Interviewer: A tryptophan sits on a strand of the target's binding site, with methionines nearby. Which proteins are we looking at?

The target, a DUF3788 domain-containing protein from Eubacteriales: METWSQLDPSAAPDLETCEAYVDNPFWGELRTYLERAYDTAPVWEYSRCVPTGWNIKYRKGGRGLCTLYPMRGYFTALVVIGRRERPGADLLLPMLSEGTRRLWQDTREGMGQKWLMVDVADRESLEDVKRLIALRRAPVRY

The starting minibinder: MRDRERLAAFNDIMERILEIIYEILKIKRRGGDIDDDDIEDLLDPLADADPEELIRILRKLLRR

Structure prediction before any mutation:
Amino acid sequence: METWSQLDPSAAPDLETCEAYVDNPFWGELRTYLERAYDTAPVWEYSRCVPTGWNIKYRKGGRGLCTLYPMRGYFTALVVIGRRERPGADLLLPMLSEGTRRLWQDTREGMGQKWLMVDVADRESLEDVKRLIALRRAPVRY
Amino acid sequence: MRDRERLAAFNDIMERILEIIYEILKIKRRGGDIDDDDIEDLLDPLADADPEELIRILRKLLRR
């Protein structure tokens, strides 16, 4: 079975190929939201050490927003919540979905940081990811 | 092993490497060279780094 990790490391995939692989409407929705709300663009990165090979990073003003890992039928968003984000995260937690609150409880904390790997396959997880990313940087265009 | 589970394991390894870097930076903090905010500023972009970059940074931190 062909997987995202089997793509050629010498050539970044195009967005159309990535959308077809992920096959999930929330992928395009999140990317469109981030690019508009933060006035930023995706950066493709490849690593032999990352099991998915190619992934997309979003940054703004020197701050990492998230890393998106393409999966078949969904995607995983990595959002780092560190010491600076923690007071806002504590206030946000009661407003997050049950699934995301469970993820928070199950995610270890090291160095004062939680590396939240949110699997996005429904509207609830998509909206929670947007809220978590906002902790790292407020949107420029709301 | 599914790609999702492999990704989780990879990120766990990355966090462990960053914990080592963090402990070295705390030693520098005891010397008065940096404070907690300086440590966070150094660690935040390293979450985006690949393993080779982190190892290179670790080697630099261990030199006199």

Designer: That is the target's Trp115, flanked by Met111 and Met117. Everything I say about structures and binding is computed rather than measured. Each round is compared with the parent, the best design so far.

Interviewer: What does arginine 4 to histidine do in the binder's first helix?

Designer: It ranks lower. Arg4 lies against target Met71, hydrogen-bonds to the Met117 backbone and forms a salt bridge with Asp119. Histidine, shorter and mostly neutral, probably cannot replace those links, and no reliable docking emerges.

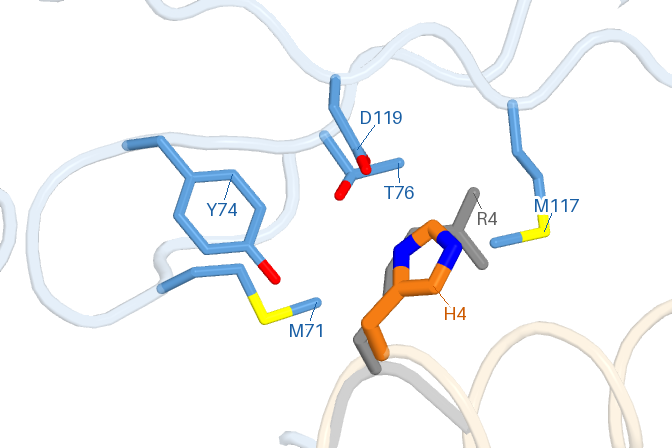
Arginine 4 to histidine near target Met117 and Asp119, with the old side chain gray, the new orange and target residues blue. Throughout, dashed lines are the polar contacts of just the one model drawn; the discussion ignores those that don't recur across predictions.

Interviewer: And glutamate 40 to asparagine, in the second helix?

Designer: That is predicted to diminish binding. Glu40 hydrogen-bonds to the backbone of target Arg83. Asparagine has less reach and no charge for this arginine-rich patch, which may be why the binder's placement becomes uncertain.

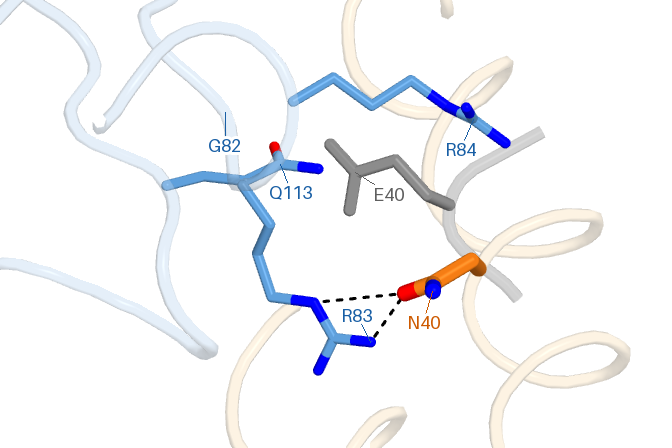
Glutamate 40 to asparagine near target Arg83 and Arg84.

Interviewer: Aspartate 48 to phenylalanine, on that same helix?

Designer: It ranks far higher and becomes the parent. Aspartate pairs with target Arg59, whereas the ring settles against Lys57, Gly64, Leu65, Cys66 and Arg136, with a backbone hydrogen bond to Arg59. Covering that surface apparently outweighs an exposed salt bridge.

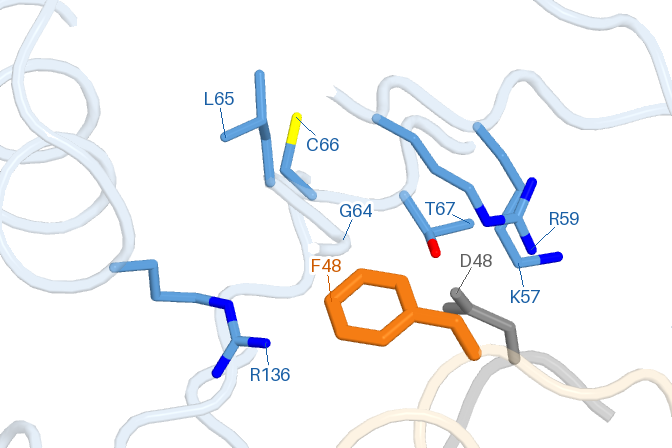
Aspartate 48 to phenylalanine with target Lys57, Arg59, Cys66 and Arg136.

Interviewer: Aspartate 37 to tyrosine, earlier in that helix?

Designer: The ranking holds about level, so the parent stays. Asp37 only grazes target Arg84, and tyrosine finds no lasting partner.

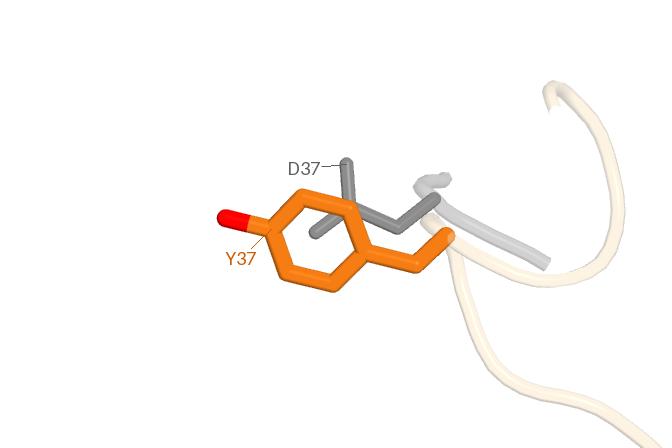
Aspartate 37 to tyrosine, with no target residue close enough to show.

Interviewer: What about leucine 18 to tryptophan, in the first helix?

Designer: It is predicted to destabilize the complex greatly. Leucine rests on target Met111, and tryptophan also reaches Gln113 and Trp115. Yet binder Phe48 loses target Lys57, and binder Glu40 nears the like-charged target Glu85, suggesting that the bulk shifts the binder.

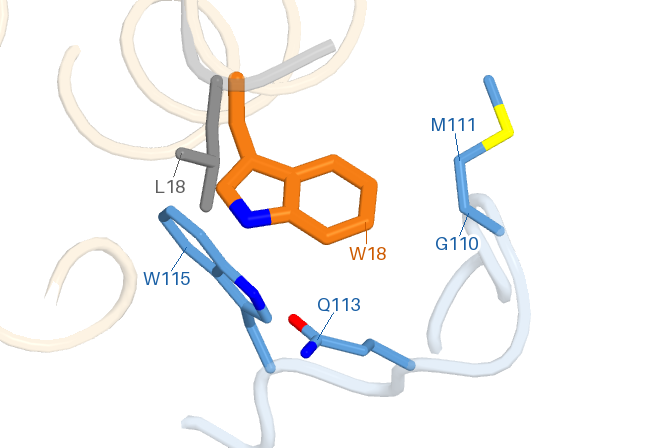
Leucine 18 to tryptophan beside target Met111, Gln113 and Trp115.

Interviewer: Glutamate 52 to glutamine, in the third helix?

Designer: Predicted binding is essentially unchanged. Glu52 merely brushes target Ser47, and glutamine makes no persistent contact, so little seems at stake.

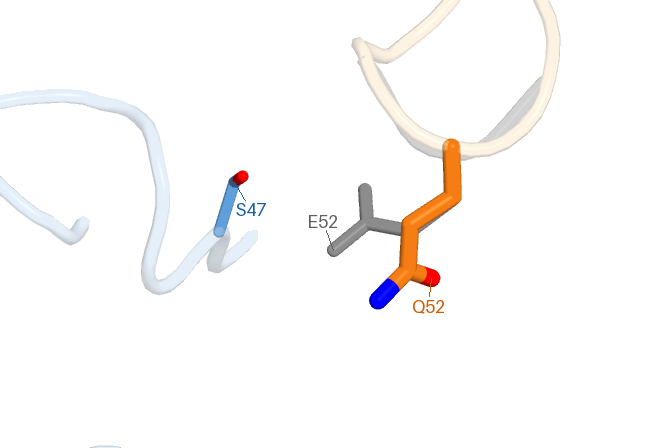
Glutamate 52 to glutamine near target Ser47.

Interviewer: Now arginine 4 to phenylalanine, glutamate 19 to methionine, alanine 47 to proline and isoleucine 57 to valine together?

Designer: They rank far lower. Phe4 gives up arginine's links and just skims target Tyr74, while Met19 keeps target Met111 but loses the bridge to Arg108. Pro47 retains alanine's neighbors, and position 57 stays off the interface. The lost polar links are plausible causes, though none is isolated.

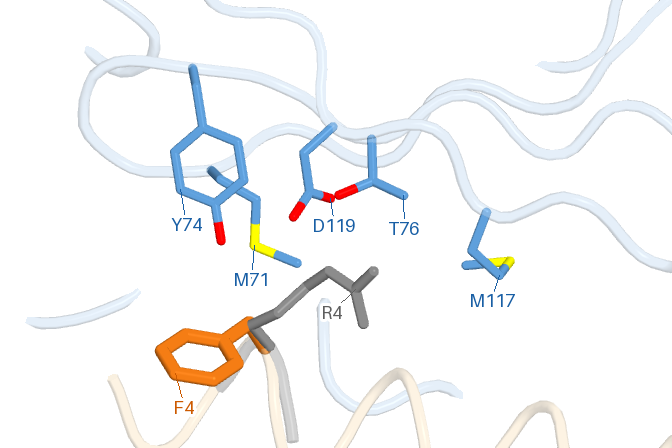
Arginine 4 to phenylalanine near target Tyr74, Met117 and Asp119.

Interviewer: Methionine 1 to alanine, arginine 4 to glutamate, leucine 18 to phenylalanine and glutamate 52 to valine?

Designer: The set is predicted to diminish binding sharply. Glu4 hydrogen-bonds to target Tyr74 but abandons Asp119, whose charge it now shares. Phe18 adds target Trp115, while binder Phe48 again loses target Lys57. Ala1 and Val52 shed only marginal contacts, so I suspect positions 4 and 18.

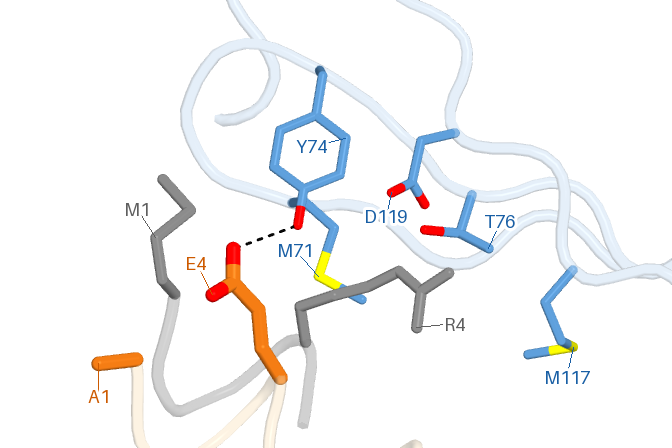
Arginine 4 to glutamate and methionine 1 to alanine near target Tyr74 and Asp119.

Interviewer: Alanine 47 to threonine, in the second helix?

Designer: It ranks about the same and is not kept. Both small side chains sit against target Val80 and Trp115, although binder Phe48 loses target Arg136.

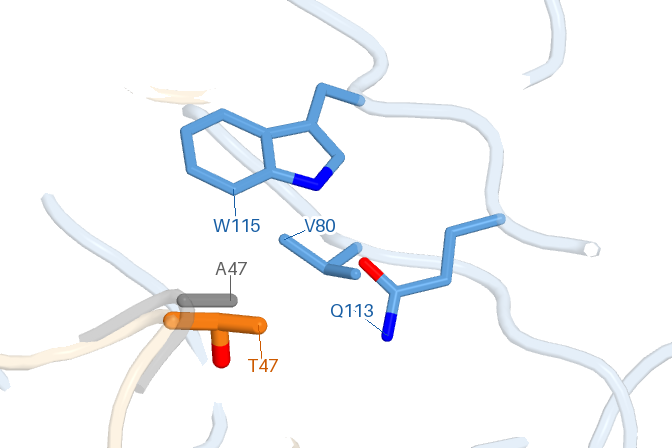
Alanine 47 to threonine beside target Val80 and Trp115.

Interviewer: And alanine 47 to leucine?

Designer: Leucine is predicted to destabilize the complex. It keeps target Val80 and Trp115 and adds Gln113. The contacts show no clear cause, but the space may suit only compact residues.

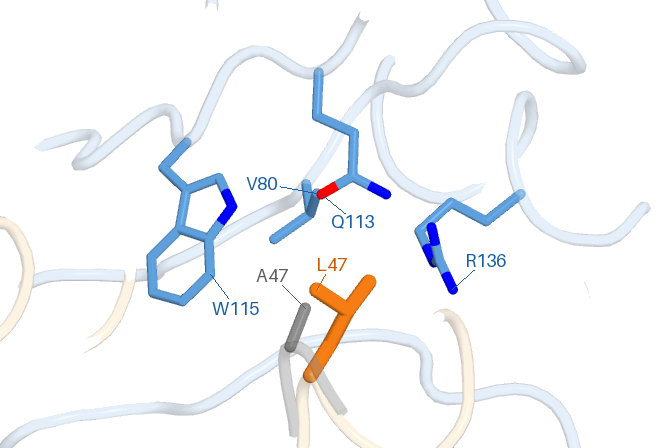
Alanine 47 to leucine with target Val80, Gln113 and Trp115.

Interviewer: Back in the first helix, glutamate 15 to tryptophan?

Designer: This is predicted to boost binding and gives a new parent. Glutamate bridges to target Arg108 and touches Trp115. The broad indole ring keeps both neighbors and spreads over Glu109, Gly110, Met111 and Gln113, plausibly burying more of that loop. Binder Asp12 takes over pairing with target Arg108 as binder Glu19 lets go.

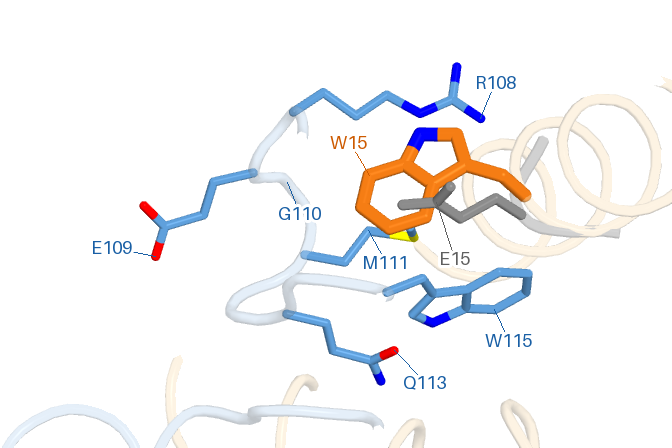
Glutamate 15 to tryptophan with target Arg108, Gly110, Met111 and Trp115.

Interviewer: Aspartate 3 to glutamate, asparagine 11 to glutamine, leucine 18 to alanine and alanine 47 to proline?

Designer: The combination ranks higher, and all four enter the parent. The longer Glu3 gains a hydrogen bond to target Gln6, and Gln11 stays on target Met117. Ala18 touches target Trp115 as well as Met111, perhaps by allowing a closer approach. Pro47 keeps target Val80 and Trp115, and binder Glu40 gains a bridge to target Arg83. No single substitution can take the credit.

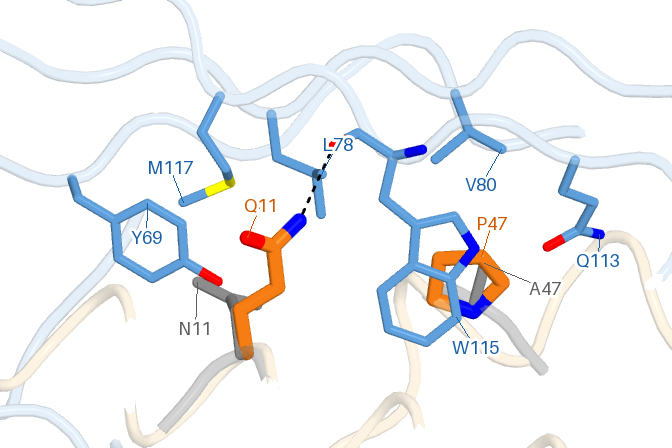
Asparagine 11 to glutamine and alanine 47 to proline near target Val80, Trp115 and Met117.

Interviewer: Glutamate 3 to tyrosine, arginine 4 to asparagine, tryptophan 15 to leucine and aspartate 44 to glutamine?

Designer: These rank far lower, with no dependable arrangement of the complex. They replace the side chains that engage target Gln6, Asp119, the Arg108 loop, and Arg63 and Arg136, respectively, so the cause cannot be narrowed down.

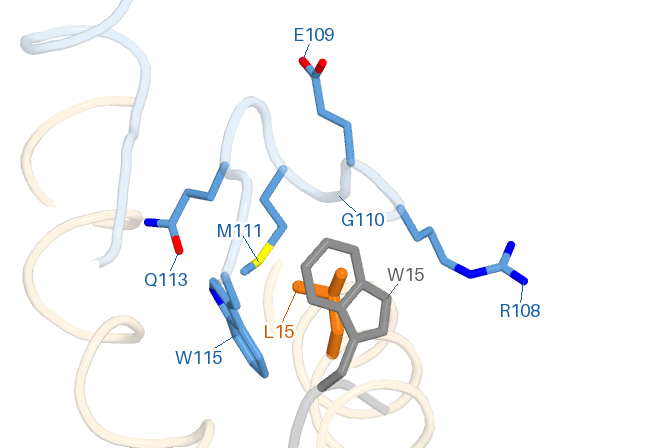
Tryptophan 15 to leucine near target Arg108, Met111 and Trp115.

Interviewer: Aspartate 12 to glutamate, leucine 43 to phenylalanine, aspartate 44 to threonine and phenylalanine 48 to tyrosine?

Designer: Together they are predicted to destabilize the complex severely. Glu12 preserves the bridge to target Arg108, but Phe43 loses a backbone hydrogen bond to target Gln113, and neutral Thr44 forfeits the bridges to target Arg63 and Arg136. Tyr48 shifts from target Gly64, Leu65 and Arg136 toward Leu78, possibly to accommodate its hydroxyl. Any of these could contribute.

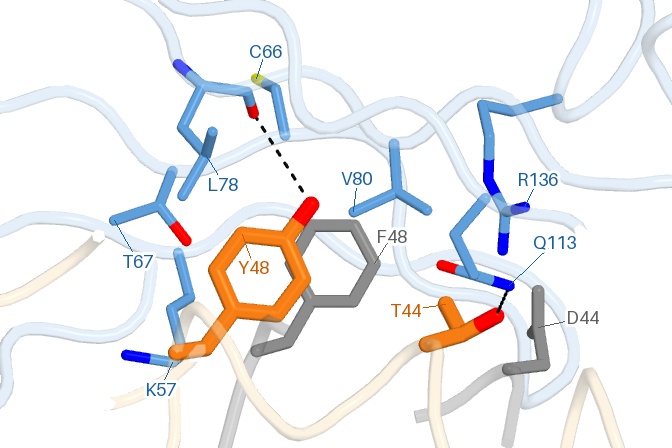
Phenylalanine 48 to tyrosine and aspartate 44 to threonine near target Cys66, Leu78 and Arg136.

Interviewer: Arginine 6 to glutamine, in the first helix?

Designer: The ranking hardly moves, and the parent stands. Either side chain leans on target Pro51, so charge seems unimportant here.

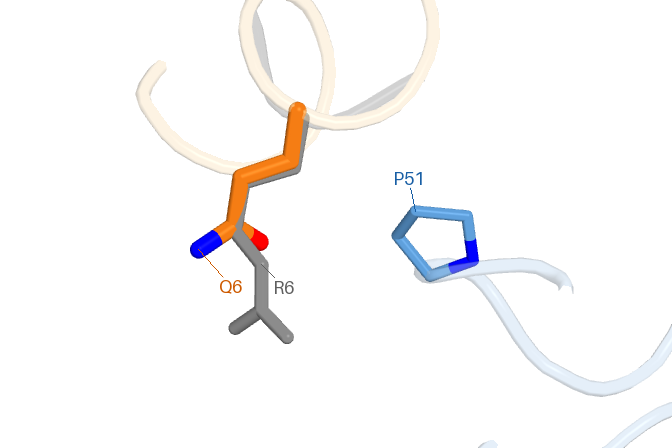
Arginine 6 to glutamine beside target Pro51.

Interviewer: Alanine 18 to valine, aspartate 37 to leucine, glutamate 40 to phenylalanine and aspartate 44 to glutamine?

Designer: They are predicted to diminish binding. Val18 keeps alanine's contacts, but the others remove salt bridges to target Arg83, Arg63 and Arg136. Phe40's new packing against target Met111 and Gly112 apparently fails to compensate.

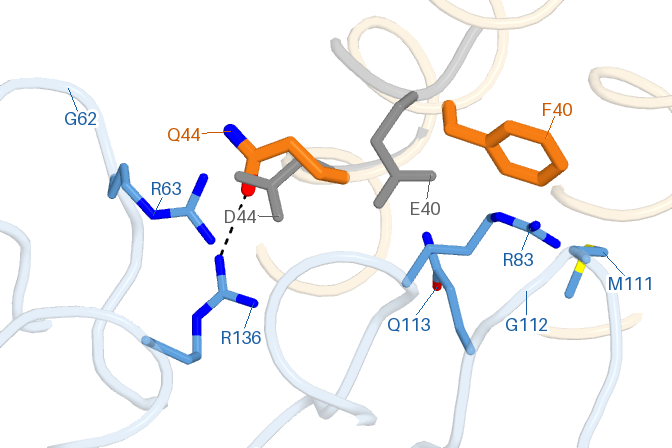
Glutamate 40 to phenylalanine and aspartate 44 to glutamine near target Arg63, Arg83 and Arg136.

Interviewer: Tyrosine 22 to tryptophan, in the first helix?

Designer: Predicted binding stays much the same, so tyrosine remains. Both rings rest on target Met111, and the larger reaches nothing new.

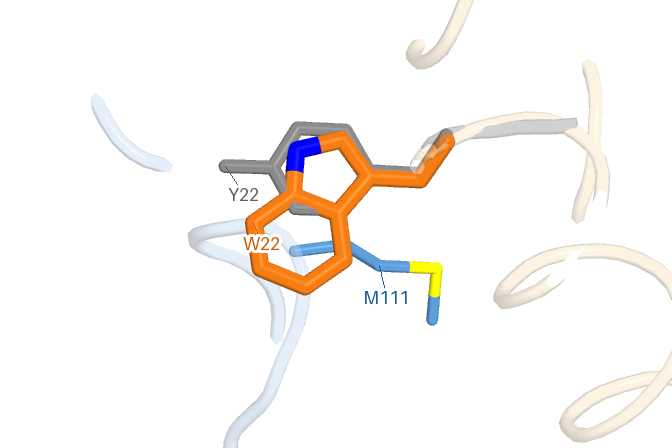
Tyrosine 22 to tryptophan beside target Met111.

Interviewer: Which design comes out best overall?

Designer: The one carrying Glu3, Gln11, Trp15, Ala18, Pro47 and Phe48. It ranks far higher than the start, with a confidently predicted interface.

Its sequence: MRERERLAAFQDIMWRIAEIIYEILKIKRRGGDIDDDDIEDLLDPLPFADPEELIRILRKLLRR

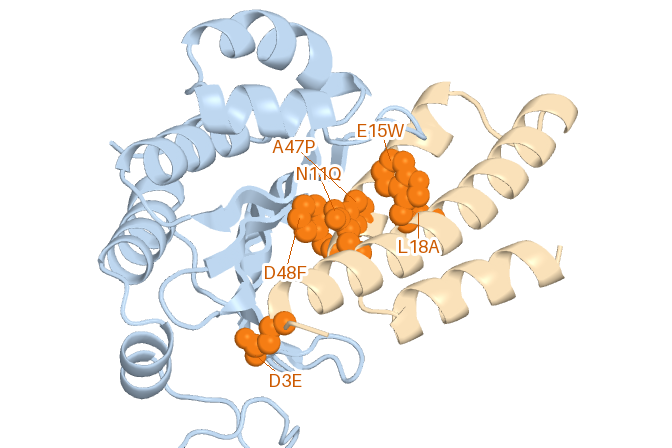
The final complex, with the target pale blue, the binder pale orange and side chains differing from the start as orange spheres.

Interviewer: So what does this target want?

Designer: The predictions favor two aromatic anchors on the binder: Phe48 against the target strand around Cys66, and Trp15 across the target loop from Arg108 to Met111. Binder Leu7, Phe10 and Met14 add nonpolar contact, and Arg4 supplies reach and positive charge for target Asp119. Acidic residues at binder positions 40 and 44 suit the target's arginines, though the evidence for 44 comes only from combined substitutions. Positions 6, 22 and 52 tolerate the changes tried. The predictions argue against replacing Arg4, neutralizing those acids, or putting bulky side chains at 18 and 47, where the binder meets target Trp115.